# Minibinder variants against tautomerase

The target is a tautomerase, with the sequence: MPSTLIEVRTRHDREVETGMIDAVHDALVAAFRIPEADKHIRLVVHEPERFAVPPTLTSPELYTLVIVDCFAGRSVDAKRRLYREITERLGAFAIPADHVTVIVRDIPTESWGIRAGQAACDVDLGFTVDV

The starting binder is: SINLGFPVSPEVAKKYERLRERLKELAAKYPEMEIHYRGAKILMKMAKSPEQFERLLKAQEANVERLEKRLSQ

Folding the sequences together gives this model.
Amino acid sequence: MPSTLIEVRTRHDREVETGMIDAVHDALVAAFRIPEADKHIRLVVHEPERFAVPPTLTSPELYTLVIVDCFAGRSVDAKRRLYREITERLGAFAIPADHVTVIVRDIPTESWGIRAGQAACDVDLGFTVDV
Amino acid sequence: SINLGFPVSPEVAKKYERLRERLKELAAKYPEMEIHYRGAKILMKMAKSPEQFERLLKAQEANVERLEKRLSQ
Repeated sequence: MPSTLIEVRTRHDREVETGMIDAVHDALVAAFRIPEADKHIRLVVHEPERFAVPPTLTSPELYTLVIVDCFAGRSVDAKRRLYREITERLGAFAIPADHVTVIVRDIPTESWGIRAGQAACDVDLGFTVDV
Repeated sequence: SINLGFPVSPEVAKKYERLRERLKELAAKYPEMEIHYRGAKILMKMAKSPEQFERLLKAQEANVERLEKRLSQ
């Protein structure tokens, strides 16, 4: 069950925000092979003066940070695919590829509290984490 | 067809219609392309001037060209 945070410096129109959330989710489904219904994504808009970005960006208002917390065990190839899939799909909304940063944080299953207060290592997840 | 609050040249309108048709064809063949068809429709209808419309159109044409190249490999 990935838990994902999208951080931006600009308030987008509602349709763009929904589309960016869907783009990131679809990338997770494609790269991490999670169930399509396993959607846990937040979008946060920062005031630009509180979100410093590299001065070399051509469109700093479009800088987009994606932080993915996930069960540990995905291969480097799955992560490489995730970075490409997120970046390409966000391009649908005119976000430049070099303005996207993705951070994947591998978190062991004992560090996830799910399904009414259980550790994820103690439950039958019904799928394989390693892809 | 798209309703804008400003006119665009017939050449620009034709380019946009061809882009939309191409994205629709790609989305029918490759499900991963659906978001690009959706994104183009959203962004182009949000354009506030002919200049912004043309800039967004050019960016979308470049994006689609790059994606088609990858899909063909």

Every structure and binding outcome here comes from computation rather than measurement.

## Helix 2 against target A92, F93 and A94

The first variant carries G39→R in the binder's helix 2, where glycine only grazes target A92 and F93. The swap is predicted to weaken binding. The binder can no longer be placed reliably on the target, perhaps because a space that suits glycine leaves no room for arginine.

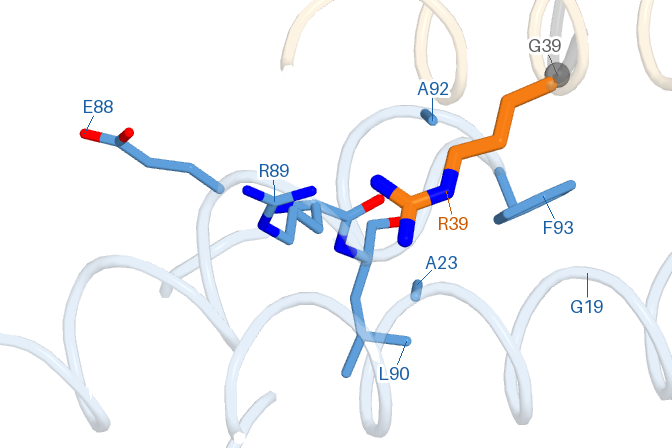
G39→R overlaid on the earlier pose near target A23, R89, A92 and F93, with the old side chain gray, the new one orange and target residues blue. In every panel, a dashed line is a polar contact in that particular model; the discussion ignores those that don't recur across predictions.

Binder H36, one turn earlier, rests against target A92. With H36→K, predicted affinity falls sharply. Again no dependable pose emerges, so the reason is uncertain, but a flexible, charged lysine may be a poor substitute for a compact ring against alanine.

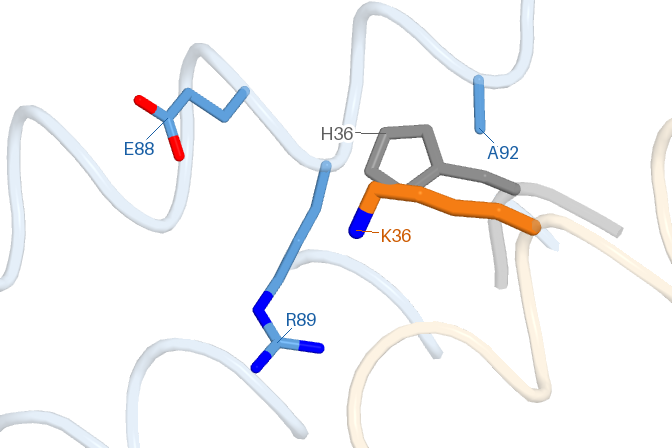
H36→K overlaid on the earlier pose, with target E88, R89 and A92.

L43→F puts an aromatic ring on helix 2, where leucine contacts target F93 and A94. The predicted effect is strongly positive, and this variant becomes the working design. F43 itself retains only the A94 contact, and binder M46 loses target D13. Elsewhere, however, binder H36 reaches target G91, binder R55 forms a salt bridge with target E61, and binder L56 meets target A94. The benefit may therefore come from how the helices settle, more than from the ring itself.

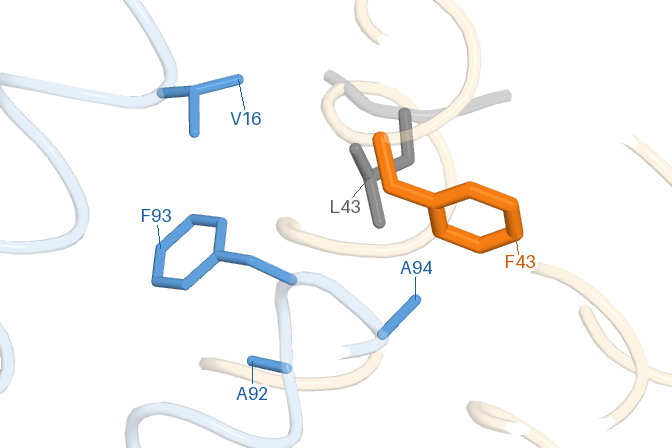
L43→F beside target V16, A92, F93 and A94.

On the same helix, I35→M replaces a branched side chain that lies against target R89 and A92. Predicted affinity is essentially unchanged, so isoleucine stays. Methionine keeps both partners and adds target A23 and F93, while binder Q60 gains contacts with target A92 and A94. The cost of ordering a more flexible chain may offset the extra packing.

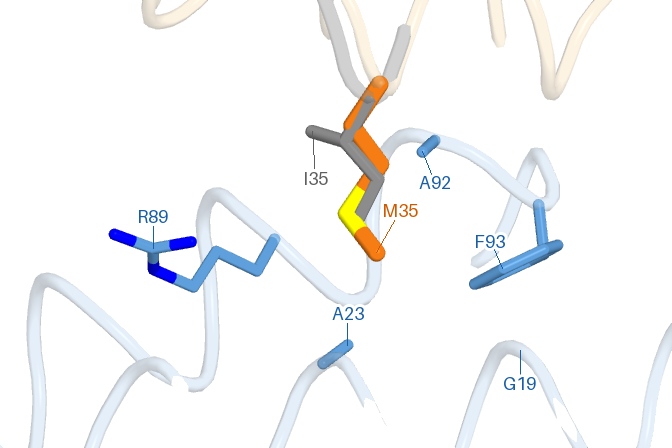
I35→M among target A23, R89, A92 and F93.

## The acidic patches and the start of helix 3

Binder K45, toward the end of helix 2, forms a salt bridge with target E15. The swap K45→H leaves predicted binding about where it was and is not kept. Histidine hydrogen-bonds to E15 and leans on target D13, while the binder's helix 3 adds packing against target L62, A94 and P96. Together these plausibly make up for the lost charge pair.

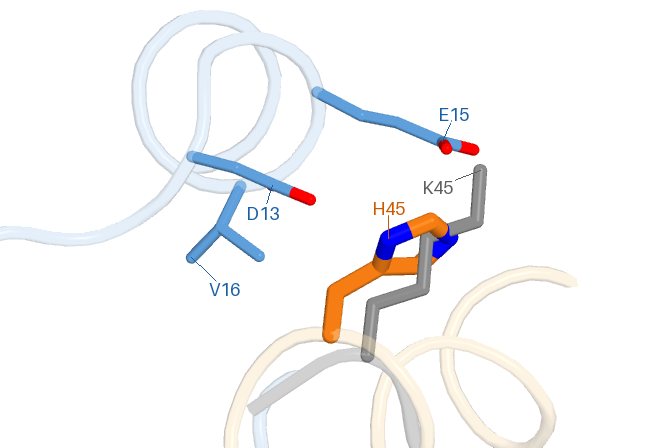
K45→H with target D13, E15 and V16.

In helix 3, L56→V shortens a side chain that touches target A94. This is predicted to destabilize the complex severely. Valine still touches A94, and binder Q60 now does too, so the contacts do not explain the loss. Valine's shorter reach and lower helix propensity are possible causes.

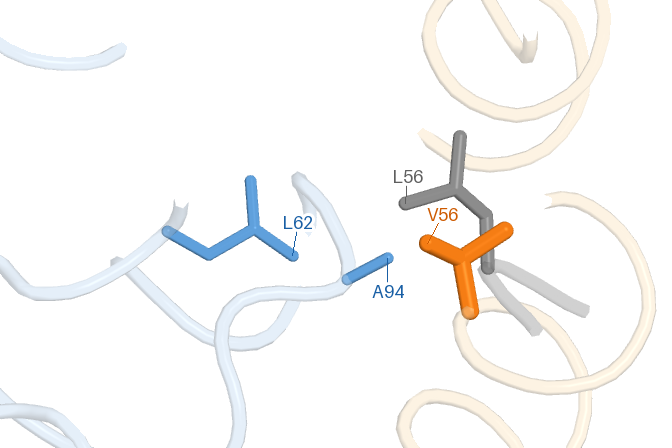
L56→V near target L62 and A94.

L56→R replaces the same leucine, on target A94, with a long, charged side chain. Predicted affinity is far lower. The binder adopts a different pose, in which R56 forms salt bridges with target D22 and D26. The nonpolar site probably cannot accommodate the charge, and the new ion pairs seem a poor trade for the original fit.

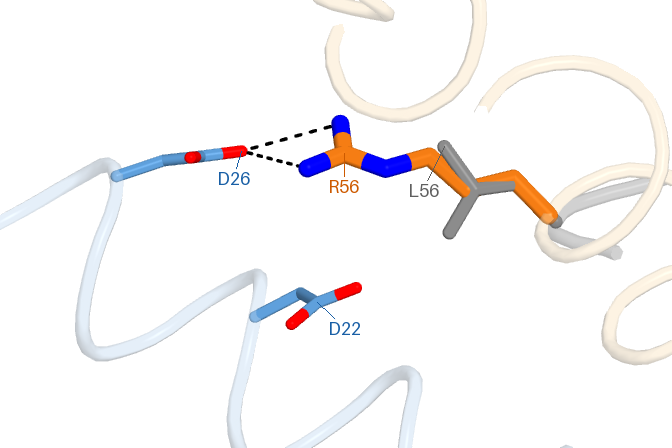
L56→R with target D22 and D26, the earlier binder overlaid on the new pose.

Back on helix 2, K45→Q exchanges the lysine paired with target E15 for a neutral amide. Here the predicted effect is negative. Glutamine finds no lasting partner, although binder F43 and M46 pick up target H12 and F43 also reaches target V16. Set beside the histidine result, this suggests that position 45 needs to engage the acidic patch, by either a salt bridge or a hydrogen bond.

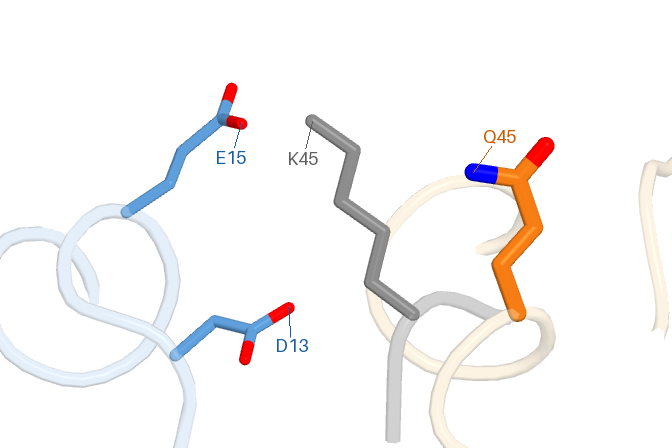
K45→Q opposite target D13 and E15.

The next variant combines I35→L, where isoleucine meets target R89 and A92, with L56→V, where leucine meets target A94. The pair is predicted to weaken binding greatly. Both new residues keep those partners, and binder Q60 gains contacts with target A92 and A94. Since L56→V alone has a similarly large effect, it is the likely cause, and the contribution of I35→L remains unknown.

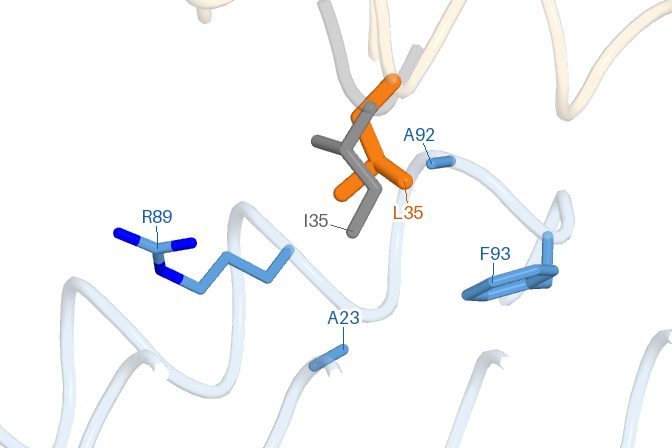
I35→L among target A23, R89, A92 and F93.

Binder Q52, early in helix 3, makes only glancing contact with target E61. With Q52→H, predicted affinity rises, and H52 joins F43 in the working design. The histidine hydrogen-bonds to E61, while binder Q60 bonds to the backbone of target A92 and rests on target A94. The ring, less flexible than glutamine, may hold its hydrogen-bond donor more steadily toward the carboxylate.

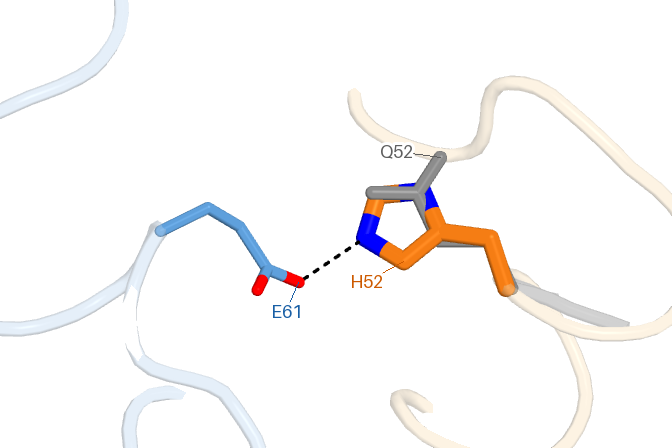
Q52→H beside target E61.

## The packing face of helix 2

I42→V trims one carbon from a binder residue that contacts target E15, V16 and F93. The predicted effect is neutral, and the working design keeps isoleucine. Valine reaches the same partners, which suggests that the missing carbon contributes little.

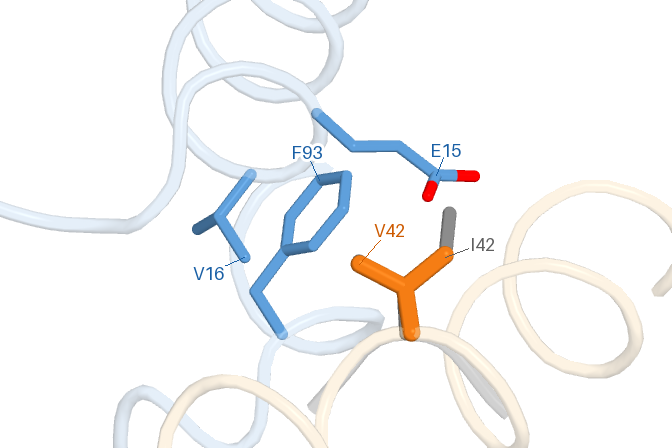
I42→V with target E15, V16 and F93.

One turn along, binder M46 lies against target V16 and F93. Shortening it by M46→V is predicted to destabilize the complex substantially. Valine touches target L62 instead, and although helix 3 gains some packing, binder I35 loses target A92 and binder H36 loses target E88 and G91. Methionine's reach thus appears to help seat the whole of helix 2.

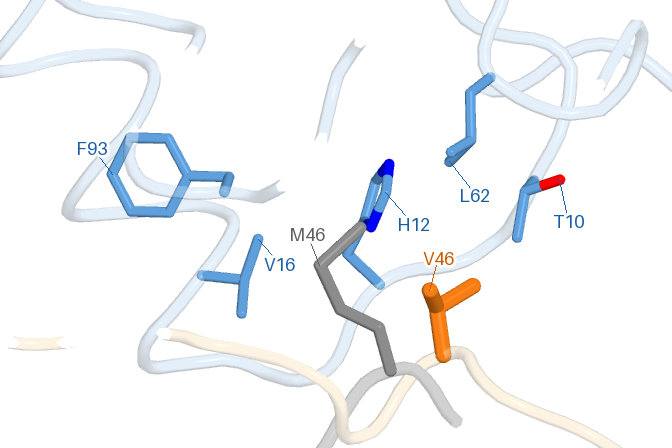
M46→V near target H12, V16, L62 and F93.

H36→N and R66→K come together in the next variant. Binder H36 hydrogen-bonds to the backbone of target E88 and sits against target G91 and A92, while binder R66, in helix 3, touches target A97. Predicted affinity falls steeply. No trustworthy pose remains from which to read new contacts. The earlier H36→K result makes the loss of histidine a reasonable suspect, but this variant does not separate the two swaps.

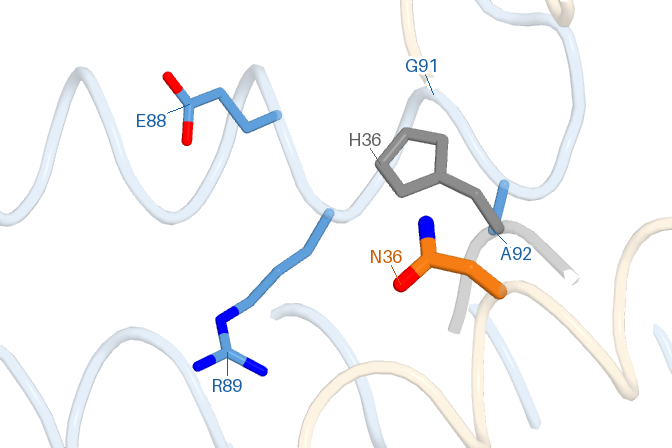
H36→N with target E88, R89, G91 and A92.

Another variant pairs I42→L with F43→L, the latter restoring the starting residue. Beforehand, binder I42 contacts target E15, V16 and F93, and binder F43 contacts target A94. The combination is predicted to strengthen binding, and both swaps enter the working design. L42 keeps E15 and V16, L43 only brushes A94, and binder K45 gains a salt bridge to target D13, while binder Q60 loses some contact with target A92 and A94. The new ion pair may help, but neither swap can be credited alone. Phenylalanine at 43, so favorable earlier, appears dispensable alongside L42 and H52.

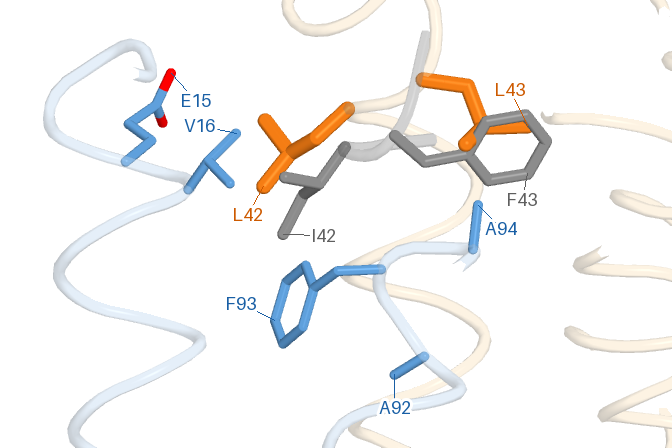
I42→L and F43→L beside target E15, V16, A92, F93 and A94.

## The charged edges

Late in helix 3, binder L67 rests against target E88, and L67→K places a positive charge there. Predicted affinity holds about level, so leucine is retained. Lysine lies against E88 without forming a salt bridge, probably using its hydrocarbon stem much as leucine does. Changes elsewhere are mixed: target F93 trades binder I35 for L42, binder A59 meets target A94, and binder E32 approaches the like-charged target E85.

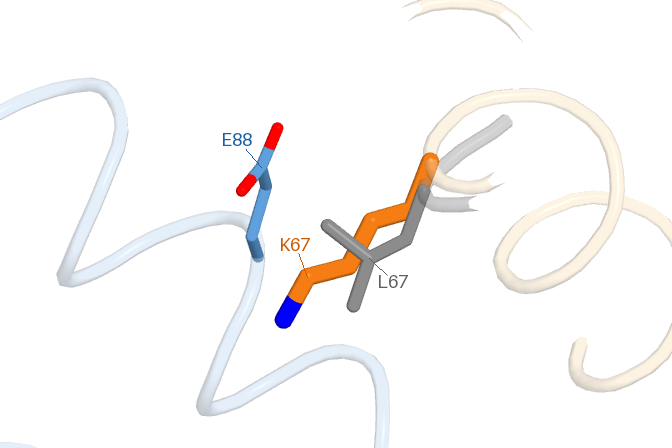
L67→K next to target E88.

K45→H returns in a new setting, since the binder's lysine now forms salt bridges with both target D13 and E15. The swap is predicted neither to stabilize nor to destabilize the complex appreciably, and lysine stays. Histidine hydrogen-bonds to D13 and touches both acids, and binder M46 gains target H12. As before, continued contact with the patch seems to compensate for the lost charge.

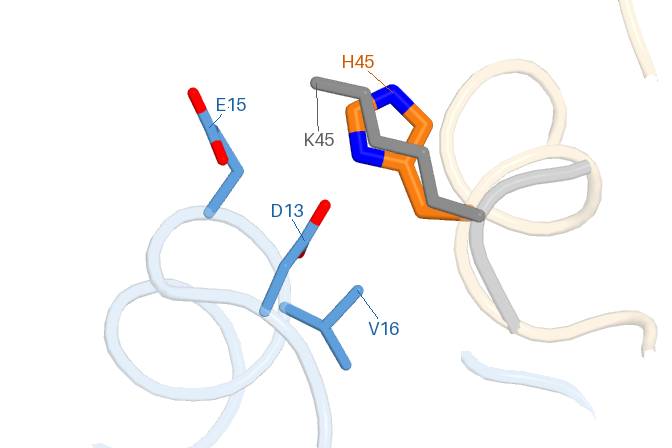
K45→H opposite target D13, E15 and V16.

## The whole interface

The best-ranked design differs from the start by I42→L and Q52→H, and its predicted affinity is far higher, with a confidently modelled interface. Its sequence is: SINLGFPVSPEVAKKYERLRERLKELAAKYPEMEIHYRGAKLLMKMAKSPEHFERLLKAQEANVERLEKRLSQ

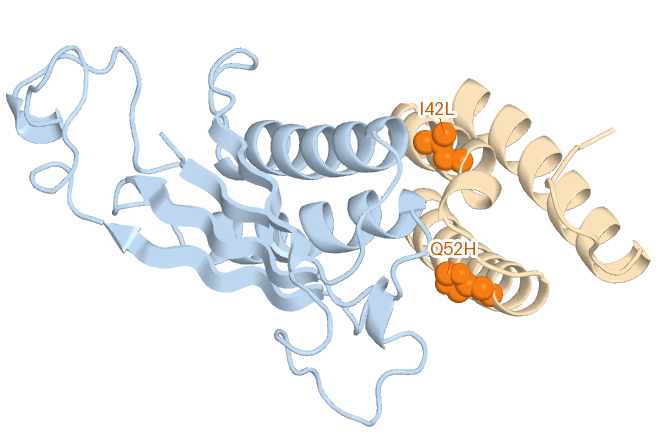
The final complex, with the target pale blue, the binder pale orange and the side chains changed by I42→L and Q52→H as orange spheres.

The predictions favor a binder that lays two helices over the target's largely nonpolar surface at V16, L62 and G91 to A94. Binder H36, M46 and L56 appear to carry this fit. Position 36 favors a ring that can both pack and hydrogen-bond to the target backbone, 46 a long, flexible nonpolar chain, and 56 the full reach of leucine. Binder positions 35 and 42 tolerate other nonpolar residues, and the choice between leucine and phenylalanine at 43 may depend on context.

Around this center, the predictions favor hydrogen-bond donors and positive charges facing the target's acids: lysine or histidine at binder position 45 for target D13 and E15, and histidine at 52 for target E61. In the final model, binder R38, R55 and R70 also pair with target D22, E61 and E88, respectively, and binder Q60 and N63 bond to the target backbone, although no variant tests these residues.

The predictions disfavor arginine at binder positions 39 and 56, lysine at 36, valine at 46 and 56, and a residue at 45 that lets go of the acidic patch.